Nanobody mutations against an Lrp/AsnC family regulator

The target is an Lrp/AsnC family transcriptional regulator from Pseudomonadota.

Target sequence: MDRKILQCLQHNARLSNADLAREVGLSPSACSRRVRDLEETGVIQRYAMLVDPVAAGMPVSVFINVALDKQVEQDLEAFETAIRALPEVMECYLMTGDSDYLLRVVASDVSAFKQFLMDQLTRIPGVANIRSSFALNQVKYLTALPLPE

Starting nanobody, numbered sequentially along its chain: QVQLQESGGGLVQPGGSLRLSCAASGFTFEIYSSGWFRQAPGKEREFVAASASFIDSTNYADSVKGRFTISTDNAKNTVYLQMNSLNSGDTAVYYCAASSEILVRGNRLETYDYWGQGTQVTVSS

Structure prediction before any mutation:
């Protein structure tokens, strides 16, 4: 039941409670209560709409591998705190393998991206080297999780 | 393929000056960092100077600070090392290095992808 609620909302979060209840086979009051429970427990994290980055004037997307100095773990916390403050950084993952972090950064053009590297990313204490790869085309970007049975 | 070629080495008297050049050829659009290293006979290759042009950063070994200057000419794909106030301790083969990564400090050999064949600098007393 809750799986079906999540499936519906992941594909259309603007469904009215009445339409959602009908789709999942619940009364409107039962459906509303279940959705509220999913929100309160954090299974539903938030509702968002997606914006076309080209239309929004942010067509440049760059994946960045960041290596930190081989220092103790306090550099990780300082780096992550600094990253959370940077609106250009859309995603940041602590990675296995040779790089410490993988970022995705958006910018209005290549010059703006260069400025971001100069003024922000490389100034974070502990950053040793970075490797940038420009995303030439977004082939797929899926937000609806394939829910297990 | 990126290829690096050093030039400008030679024999110089103590206190003299010399300017090394490193010309990059081949596929150079991926070079973001460059550096100079040197190796005296019987010693390990050691860091001299590094530049990360994308972030306007330079770094120098303590032994050369104030005497050596790294610079770049992007139009010519060339990196320079101006060496002033030379002494006998500066005698070595000087190597140019380049990396496709932006190297914040640039002082570690293993972070460079490309290397030149070296140019001899000899400071005779």
């Amino acid at each position: 039941m809750d799986r079906k609620i999540l499936q519906c909302l992941q594909h259309n979060a603007r469904l009215s409670n009445a339409d959602l209840a009908r789709e999942v086979g619940l009364s409107p009051s039962a459906c509303s209560r279940r959705v509220r429970d999913l929100e309160e427990t954090g299974v539903i994290q938030r509702y968002a709409m997606l914006v076309d980055p080209v239309a929004a004037g942010m067509p440049v997307s760059v994946f960045i591998n960041v290596a930190l100095d081989k220092q103790v773990e306090q550099d990780l916390e300082a780096f992550e705190t600094a990253i959370r403050a940077l609106p250009e950084v859309m995603e940041c993952y602590l990675m296995t393998g040779d790089s410490d972090y993988l970022l995705r950064v958006v910018a209005s053009d290549v010059s703006a991206f260069k400025q971001f590297l100069m003024d922000q990313l490389t100034r974070i204490p502990g950053v040793a080297n970075i490797r940038s790869s420009f995303a030439l085309n977004q082939v797929k970007y899926l937000t609806a999780l394939p829910l297990p049975e | 393929q990126v290829q690096l070629q050093e030039s400008g080495g030679g024999l110089v008297q103590p206190g003299g000056s010399l300017r090394l050049s490193c010309a990059a050829s081949g596929f150079t659009f991926e070079i973001y960092s460059s550096g100079w290293f040197r190796q005296a006979p019987g010693k390990e290759r050691e860091f001299v100077a590094a530049s990360a042009s994308f972030i306007d950063s330079t770094n120098y070994a303590d032994s050369v600070k104030g005497r050596f200057t790294i610079s770049t000419d992007n139009a010519k794909n060339t990196v320079y090392l101006q060496m002033n106030s030379l002494n006998s301790g500066d005698t070595a083969v000087y190597y140019c290095a380049a990396s496709s990564e932006i190297l914040v400090r640039g002082n570690r050999l293993e972070t460079y992808d490309y290397w030149g064949q070296g140019t001899q600098v000899t400071v005779s007393s």

All structures here are computed, and every binding outcome is a prediction drawn from them rather than a measurement.

Trial 1. The starting binder has no reliably placed contacts. What is the expected effect on binding of mutating Phe54 to Ile in CDR2, with Ser100 to Arg and Glu101 to Asp in CDR3? Result: Expected to enhance binding; this becomes the running best, on which further mutations are made and judged. Ile54 rests against target helix residues Lys114, Leu117 and Met118. Asp101 lies against target Asn129 and Arg131, hydrogen-bonding to Asn129 and the Ile130 backbone. Arg100 hydrogen-bonds to target Ser133, though it nears the like charge of Arg131. A greasy side chain on the helix and an acid near Arg131 plausibly suit the surface, but the credit cannot be divided.

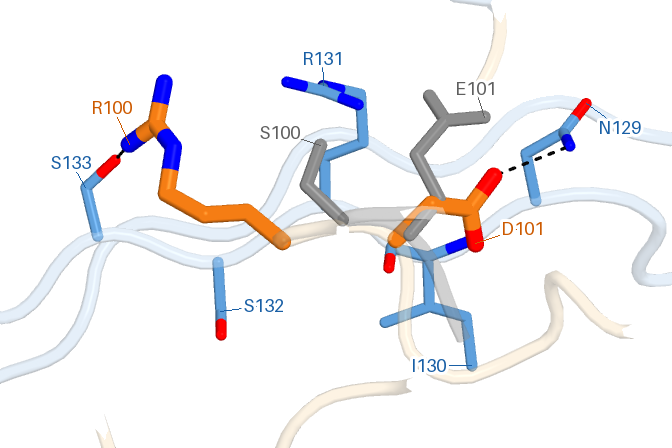
Glu101 to Asp and Ser100 to Arg beside target Asn129 to Ser133, with old side chains gray, new ones orange and target residues blue. In every panel, a dashed line is a polar contact in that particular model; the discussion ignores those that don't recur across predictions.

Trial 2. In the binder's CDR3, Asn107 makes no lasting contact and Thr111 grazes target Arg131. Is Asn107 to Asp with Thr111 to Arg affinity-enhancing, affinity-reducing or neutral? Result: Predicted to be affinity-reducing, and discarded. The binder can no longer be placed reliably. In this pose Arg111 may crowd another positive charge near target Arg131, though neither mutation is isolated.

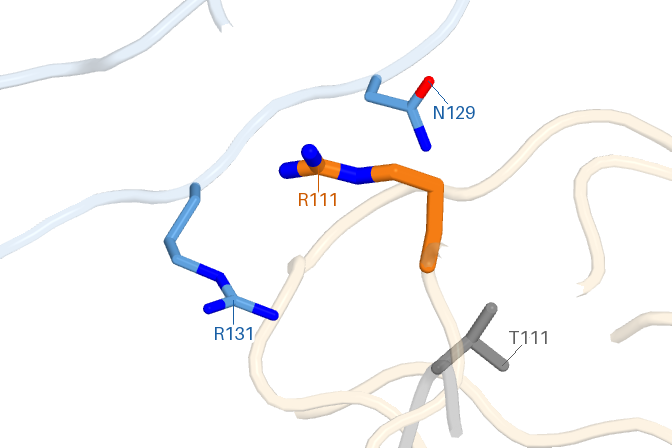
Thr111 to Arg, with target Asn129 and Arg131.

Trial 3. Binder Leu103, in CDR3, lies against target strand residues Ala128, Asn129 and Ile130. Is Leu103 to Ile, with Thr111 to Ser beside target Arg131, an upgrade or a downgrade? Result: A predicted downgrade, so both are dropped. The docking becomes uncertain. Isoleucine branches closer to the backbone than leucine and may fit this arrangement poorly, although the serine could also contribute.

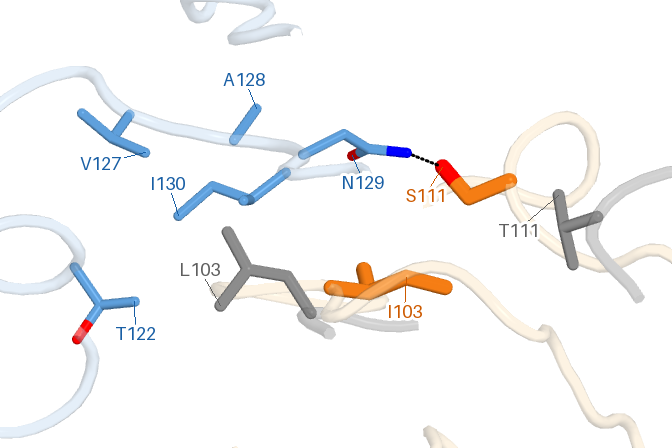
Leu103 to Ile and Thr111 to Ser, with target Thr122 and Val127 to Ile130.

Trial 4. Binder Asp113, in CDR3, forms a salt bridge with target Arg131. What should Asp113 to Gly do to binding? Result: Expected to diminish binding greatly; the running best stands. No dependable pose remains. Glycine removes the charge pair and loosens the backbone, and either could unsettle the loop at this stage.

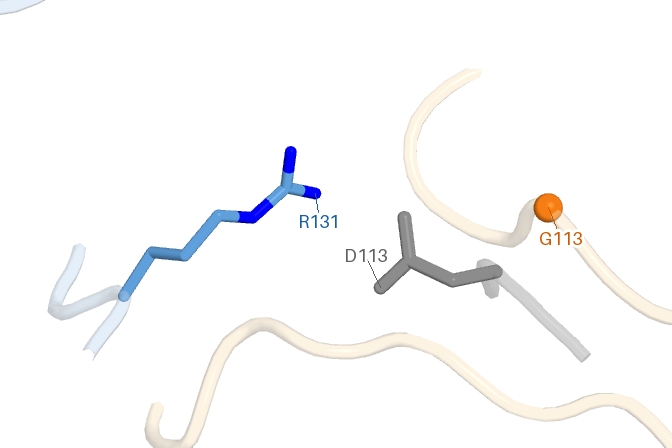
Asp113 to Gly, with target Arg131.

Trial 5. Binder Ser99, in CDR3, brushes target Arg131, Leu103 covers the target strand, and Asp113 pairs with Arg131. How would you classify Ser99 to Asn, Leu103 to Ile and Asp113 to Glu together? Result: Affinity-reducing in the prediction, and not kept. The placement is unreliable. Glutamate preserves the charge but lengthens the reach, which may matter, though Ile103 has already appeared in one losing variant.

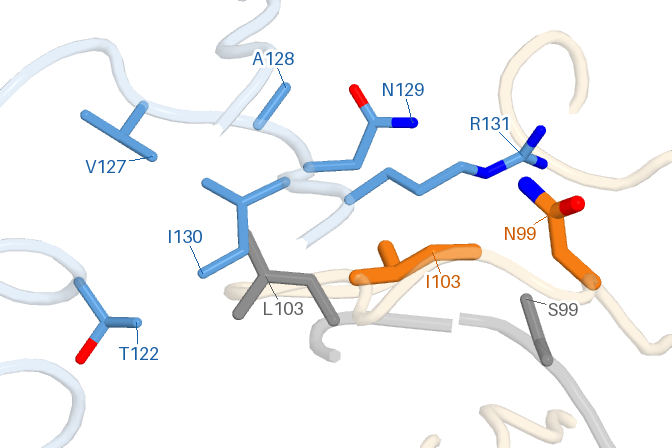
Leu103 to Ile and Ser99 to Asn, with target Thr122 and Val127 to Arg131.

Trial 6. Binder Leu103 still meets target Ala128 to Ile130, and Asp113 still pairs with target Arg131. Is Leu103 to Asn with Asp113 to Leu an upgrade or a downgrade? Result: A computed downgrade, also set aside. No clear binding mode emerges. A packing residue turns polar and a charged one greasy, so both probably lose their match in this pose.

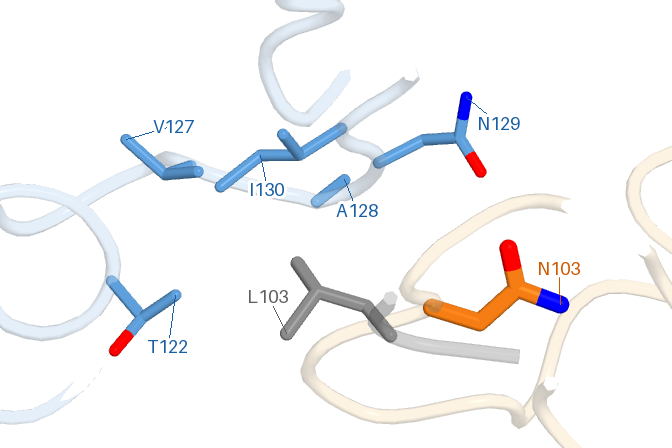
Leu103 to Asn, with target Thr122 and Val127 to Ile130.

Trial 7. Binder Ile31, in CDR1, nestles against target Val110, Lys114 and Leu117, while Arg100 hydrogen-bonds to target Ser133 near Arg131. What effect is expected from Ile31 to Phe with Arg100 to Trp? Result: Expected to diminish binding, so neither stays. The model cannot settle on a pose. Removing the like charge might seem helpful, but the aromatic rings may be too bulky for these sites.

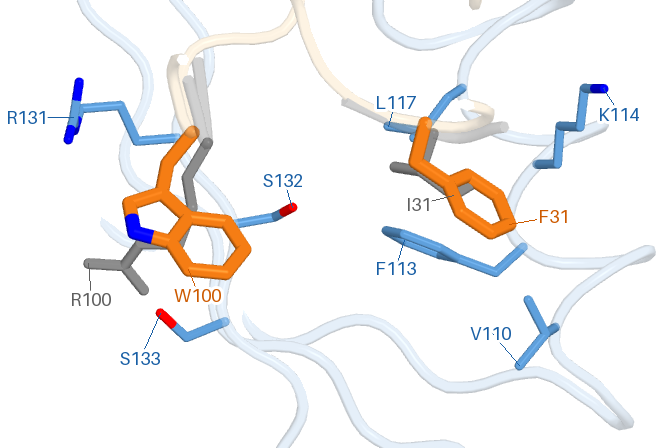
Ile31 to Phe and Arg100 to Trp, with target residues including Val110, Lys114, Leu117, Arg131 and Ser133.

Trial 8. Binder Leu103 contacts target Ala128, Asn129 and Ile130. Does Leu103 to Val, by itself, enhance affinity, reduce it or leave it unchanged? Result: Predicted to be affinity-reducing; leucine stays. The pose becomes doubtful. This trial isolates the position, suggesting that the present arrangement relies on leucine's reach or shape as well as its greasiness.

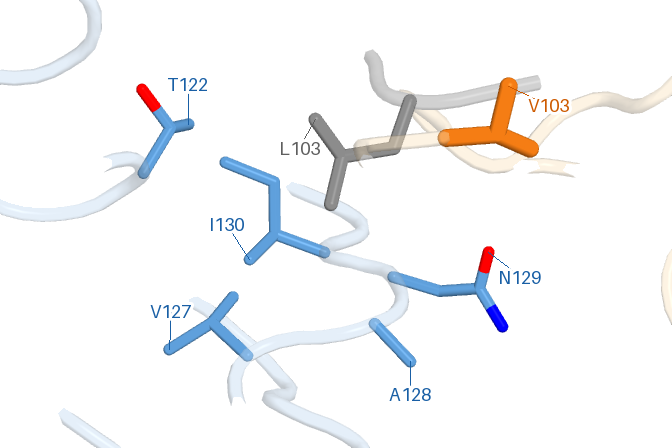
Leu103 to Val, with target Thr122 and Val127 to Ile130.

Trial 9. In CDR1, binder Ile31 meets target Val110, Lys114 and Leu117, and Tyr32 hydrogen-bonds to target Ser132. Binder Asp101 hydrogen-bonds to target Asn129 and Ile130. Do Ile31 to Phe, Tyr32 to Arg and Asp101 to Met make an upgrade or a downgrade? Result: A modelled downgrade, and none is retained. The docking is unresolved. Methionine cannot replace aspartate's hydrogen bonding, and losing an acid while adding a base probably suits target Arg131 poorly.

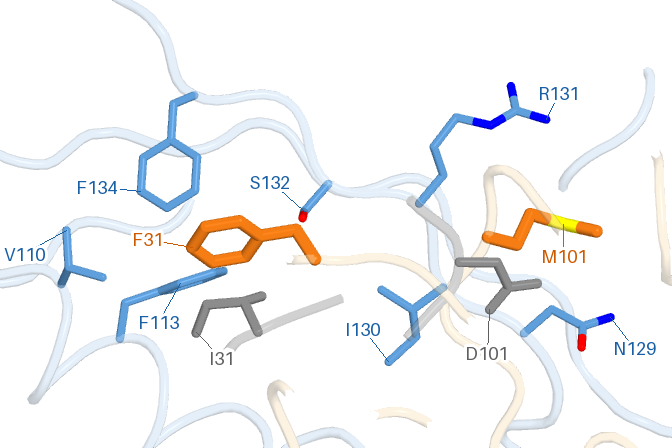
Ile31 to Phe and Asp101 to Met, with target residues including Val110, Phe113 and Asn129 to Ser132.

Trial 10. Binder Ile54 sits on target Lys114, Leu117 and Met118, and Thr111 skims target Arg131. How is binding expected to respond to Ile54 to Leu with Thr111 to Asp? Result: Expected to weaken; the running best is unchanged. No trustworthy pose is found. One mutation is conservative and the other offers Arg131 an opposite charge, so the contacts do not explain the loss.

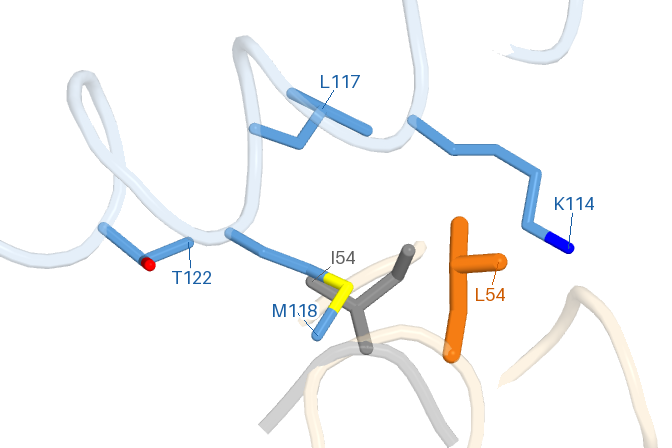
Ile54 to Leu, with target Lys114, Leu117, Met118 and Thr122.

Trial 11. Binder Arg100 hydrogen-bonds to target Ser133. Ile102, also in CDR3, touches target Leu117 and Ile130 and pairs backbone to backbone with Ile130. How does Arg100 to Met with Ile102 to Leu classify? Result: Predicted to be affinity-reducing, and rejected. The binder's position becomes uncertain. Isoleucine favors an extended backbone more than leucine does, which may support the pairing, but losing Arg100 could equally be responsible.

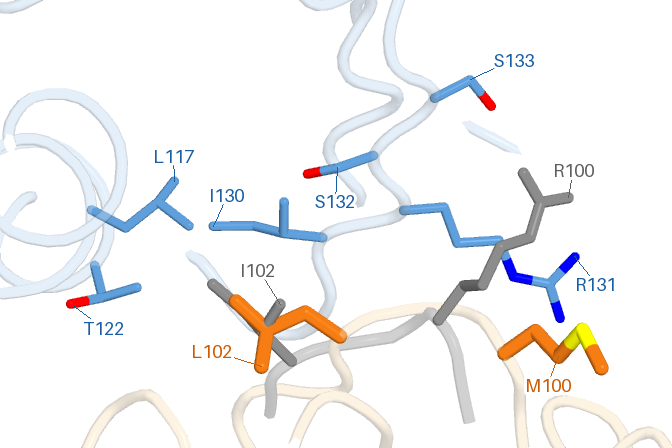
Ile102 to Leu and Arg100 to Met, with target Leu117, Thr122 and Ile130 to Ser133.

Trial 12. Binder Tyr32 hydrogen-bonds to target Ser132, including its backbone, and Thr111 only grazes target Arg131. Is Tyr32 to Glu with Thr111 to Arg an upgrade or a downgrade? Result: A predicted upgrade, and the new running best. The pose shifts. Glu32 has no stable contact, while Arg111 lies against target Asn129 and hydrogen-bonds to it. Binder Asp101 gains a salt bridge with target Arg131, Arg100 now leans on that arginine, and Ile55 reaches target Met118. Binder Glu30 lets go of target Lys114, and Ile31 of target Val110. Since Arg111 was part of a loss in trial 2, its value probably depends on its companion mutation and the new seating.

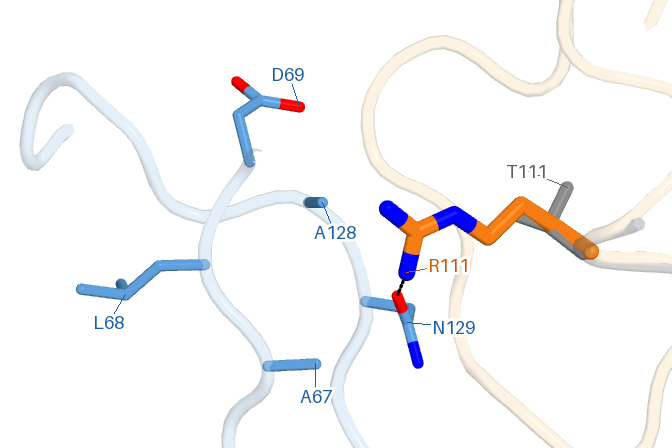
Thr111 to Arg, with the old binder laid onto the new pose, beside target Ala67 to Asp69, Ala128 and Asn129.

Trial 13. Binder Asp101 now hydrogen-bonds to target Asn129 and forms a salt bridge with Arg131, while Arg108, in CDR3, pairs with target Asp69. What is the expected effect of Asp101 to Leu with Arg108 to Tyr? Result: Expected to diminish binding, so both are dropped. Leu101 still rests on target Asn129 and Arg131, Tyr108 finds no regular partner, and binder Arg111 loses its hydrogen bond to Asn129. Packing alone apparently cannot replace the charge pairs.

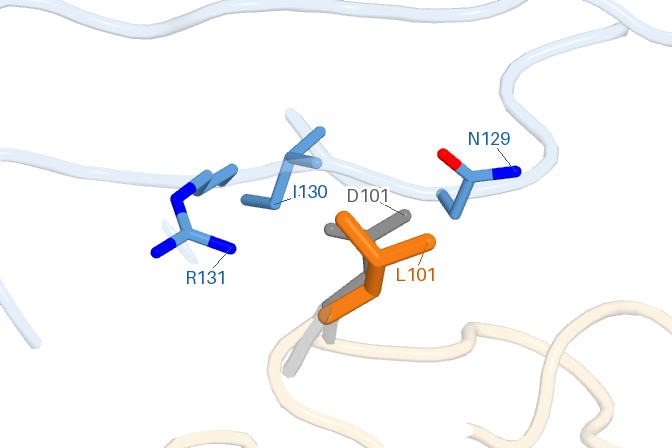
Asp101 to Leu, with target Asn129, Ile130 and Arg131.

Trial 14. Binder Leu103 now rests only on target Asn129, and Asp113 merely brushes target Arg131. Is Leu103 to Val with Asp113 to Ala affinity-enhancing, affinity-reducing or neutral? Result: Predicted to be affinity-enhancing; both join the running best. Val103 lightly touches target Ala128 and Asn129, and Ala113 has no persistent contact. Binder Val104 gains packing on target Ile130, while Ile55 leaves target Thr122. Binder Arg111 trades its hydrogen bond to target Asn129 for one to the Leu68 backbone, and meets Ala128. The contrast with trials 4 and 8 suggests that the shifted pose has relieved both positions of their former jobs.

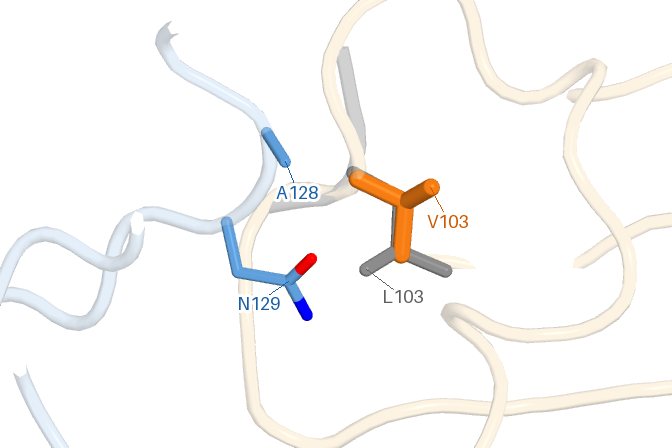
Leu103 to Val, with target Ala128 and Asn129.

Trial 15. Binder Asp101 engages target Asn129 and Arg131. Val104, in CDR3, sits among target Thr122, Val127, Ala128 and Ile130, with a backbone hydrogen bond to Ala128. Is Asp101 to Tyr with Val104 to Pro an upgrade or a downgrade? Result: A large predicted downgrade, not carried forward. No credible pose survives. Tyrosine removes the salt bridge, and proline lacks the amide hydrogen used in strand pairing, so either could be damaging.

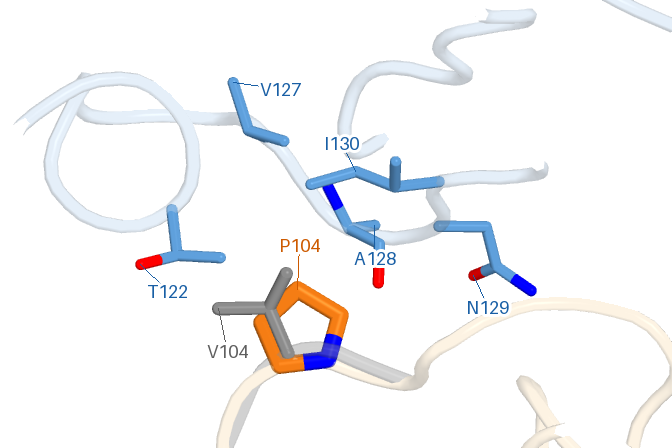
Val104 to Pro, with the variant laid onto the earlier design's pose, beside target Thr122 and Val127 to Ile130.

Trial 16. Binder Ile102 lies against target Ile130, and their backbones are hydrogen-bonded. What should Ile102 to Gln do to binding? Result: Expected to diminish binding sharply; isoleucine stays. The pose moves. Gln102 keeps the backbone bond but now rests on target Ser132, hydrogen-bonding to its backbone. Binder Val103 pairs with target Ile130 and Ile55 regains Thr122, but Val104 loses target Thr122, Val127 and its bond to Ala128. The polar side chain seems to abandon the hydrophobic patch and pull the loop out of register, at a cost the new bonds do not repay.

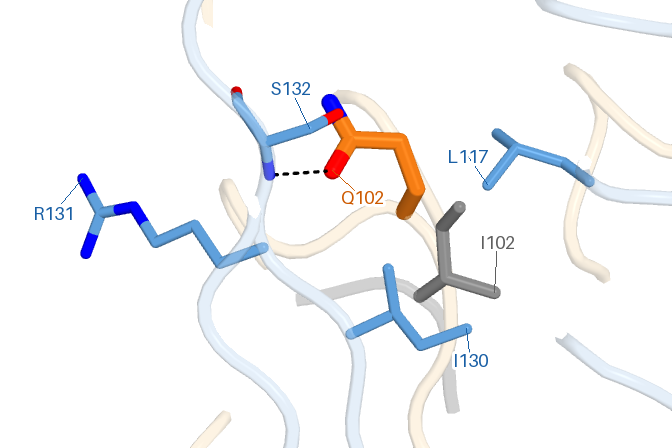
Ile102 to Gln, with target Leu117 and Ile130 to Ser132.

Trial 17. Binder Asn107 has no consistent contact with the target. How would you classify Asn107 to Asp alone? Result: Affinity-enhancing in the prediction, giving a new running best. Asp107 also stays clear of the target, and binder Arg111 loses its hydrogen bond to the target's Leu68 backbone. The contacts do not explain the gain. The same mutation was part of the loss in trial 2, so context seems to matter.

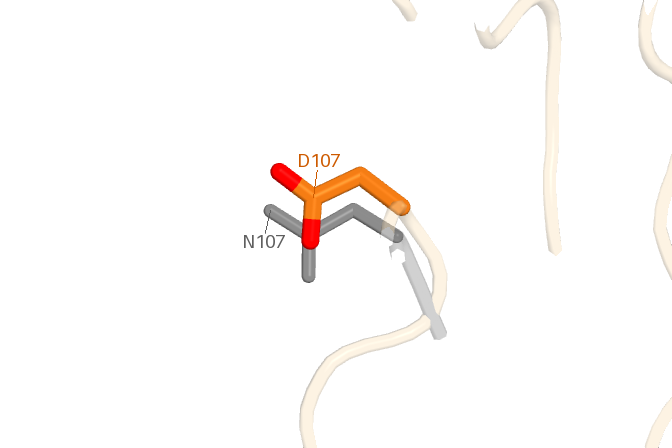
Asn107 to Asp, with no target residue close enough to be drawn.

Trial 18. Binder Ile55, in CDR2, covers target Leu117 and Met118. Ile102 meets target Leu117 and Ile130, and Arg108 pairs with target Asp69. Are Ile55 to Arg, Ile102 to Gly and Arg108 to Lys together an upgrade or a downgrade? Result: A large computed downgrade, and all are discarded. The binder cannot be docked with confidence. Lysine keeps the charge, so stripping the isoleucines from the hydrophobic patch is the likelier cause, though unproven.

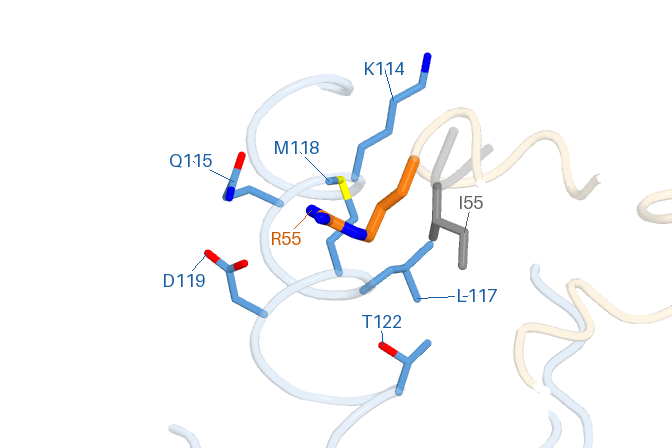
Ile55 to Arg, with the variant laid onto the earlier design's pose, beside target residues including Lys114, Leu117, Met118 and Thr122.

The best design overall comes from trial 17. It carries Tyr32 to Glu, Phe54 to Ile, Ser100 to Arg, Glu101 to Asp, Leu103 to Val, Asn107 to Asp, Thr111 to Arg and Asp113 to Ala. It is predicted to bind far better than the start, with moderate confidence in the modelled interface.

Final sequence: QVQLQESGGGLVQPGGSLRLSCAASGFTFEIESSGWFRQAPGKEREFVAASASIIDSTNYADSVKGRFTISTDNAKNTVYLQMNSLNSGDTAVYYCAASRDIVVRGDRLERYAYWGQGTQVTVSS

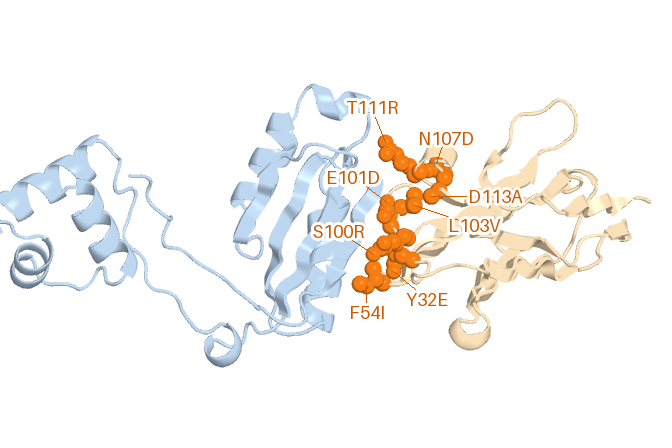
The whole final complex, with the target pale blue, the binder pale orange and side chains that differ from the start as orange spheres.

Against this target, the predictions favor a CDR3 that pairs its backbone with target Ala128 and Ile130. Branched hydrophobic residues carry that pairing: binder Ile102 against target Leu117 and Ile130, and Val104 among target Thr122, Val127, Ala128 and Ile130. Binder Ile54 and Ile55 extend the greasy contact over the target helix at Lys114, Leu117 and Met118.

Around this core, the predictions favor complementary charges. Binder Asp101 supplies a short acid for target Asn129 and Arg131, while Arg108 and Arg111 form salt bridges with target Asp69. Binder Arg100 is tolerated against target Arg131 despite the like charge.

The predictions argue most clearly against a polar residue at binder position 102. Combined mutations also caution against glycine there, proline at 104, arginine at 55, aromatic bulk at 31 and losing the acid at 101. Binder positions 103, 111 and 113 appear to depend on the pose, so their side chains are best judged afresh whenever the binder shifts.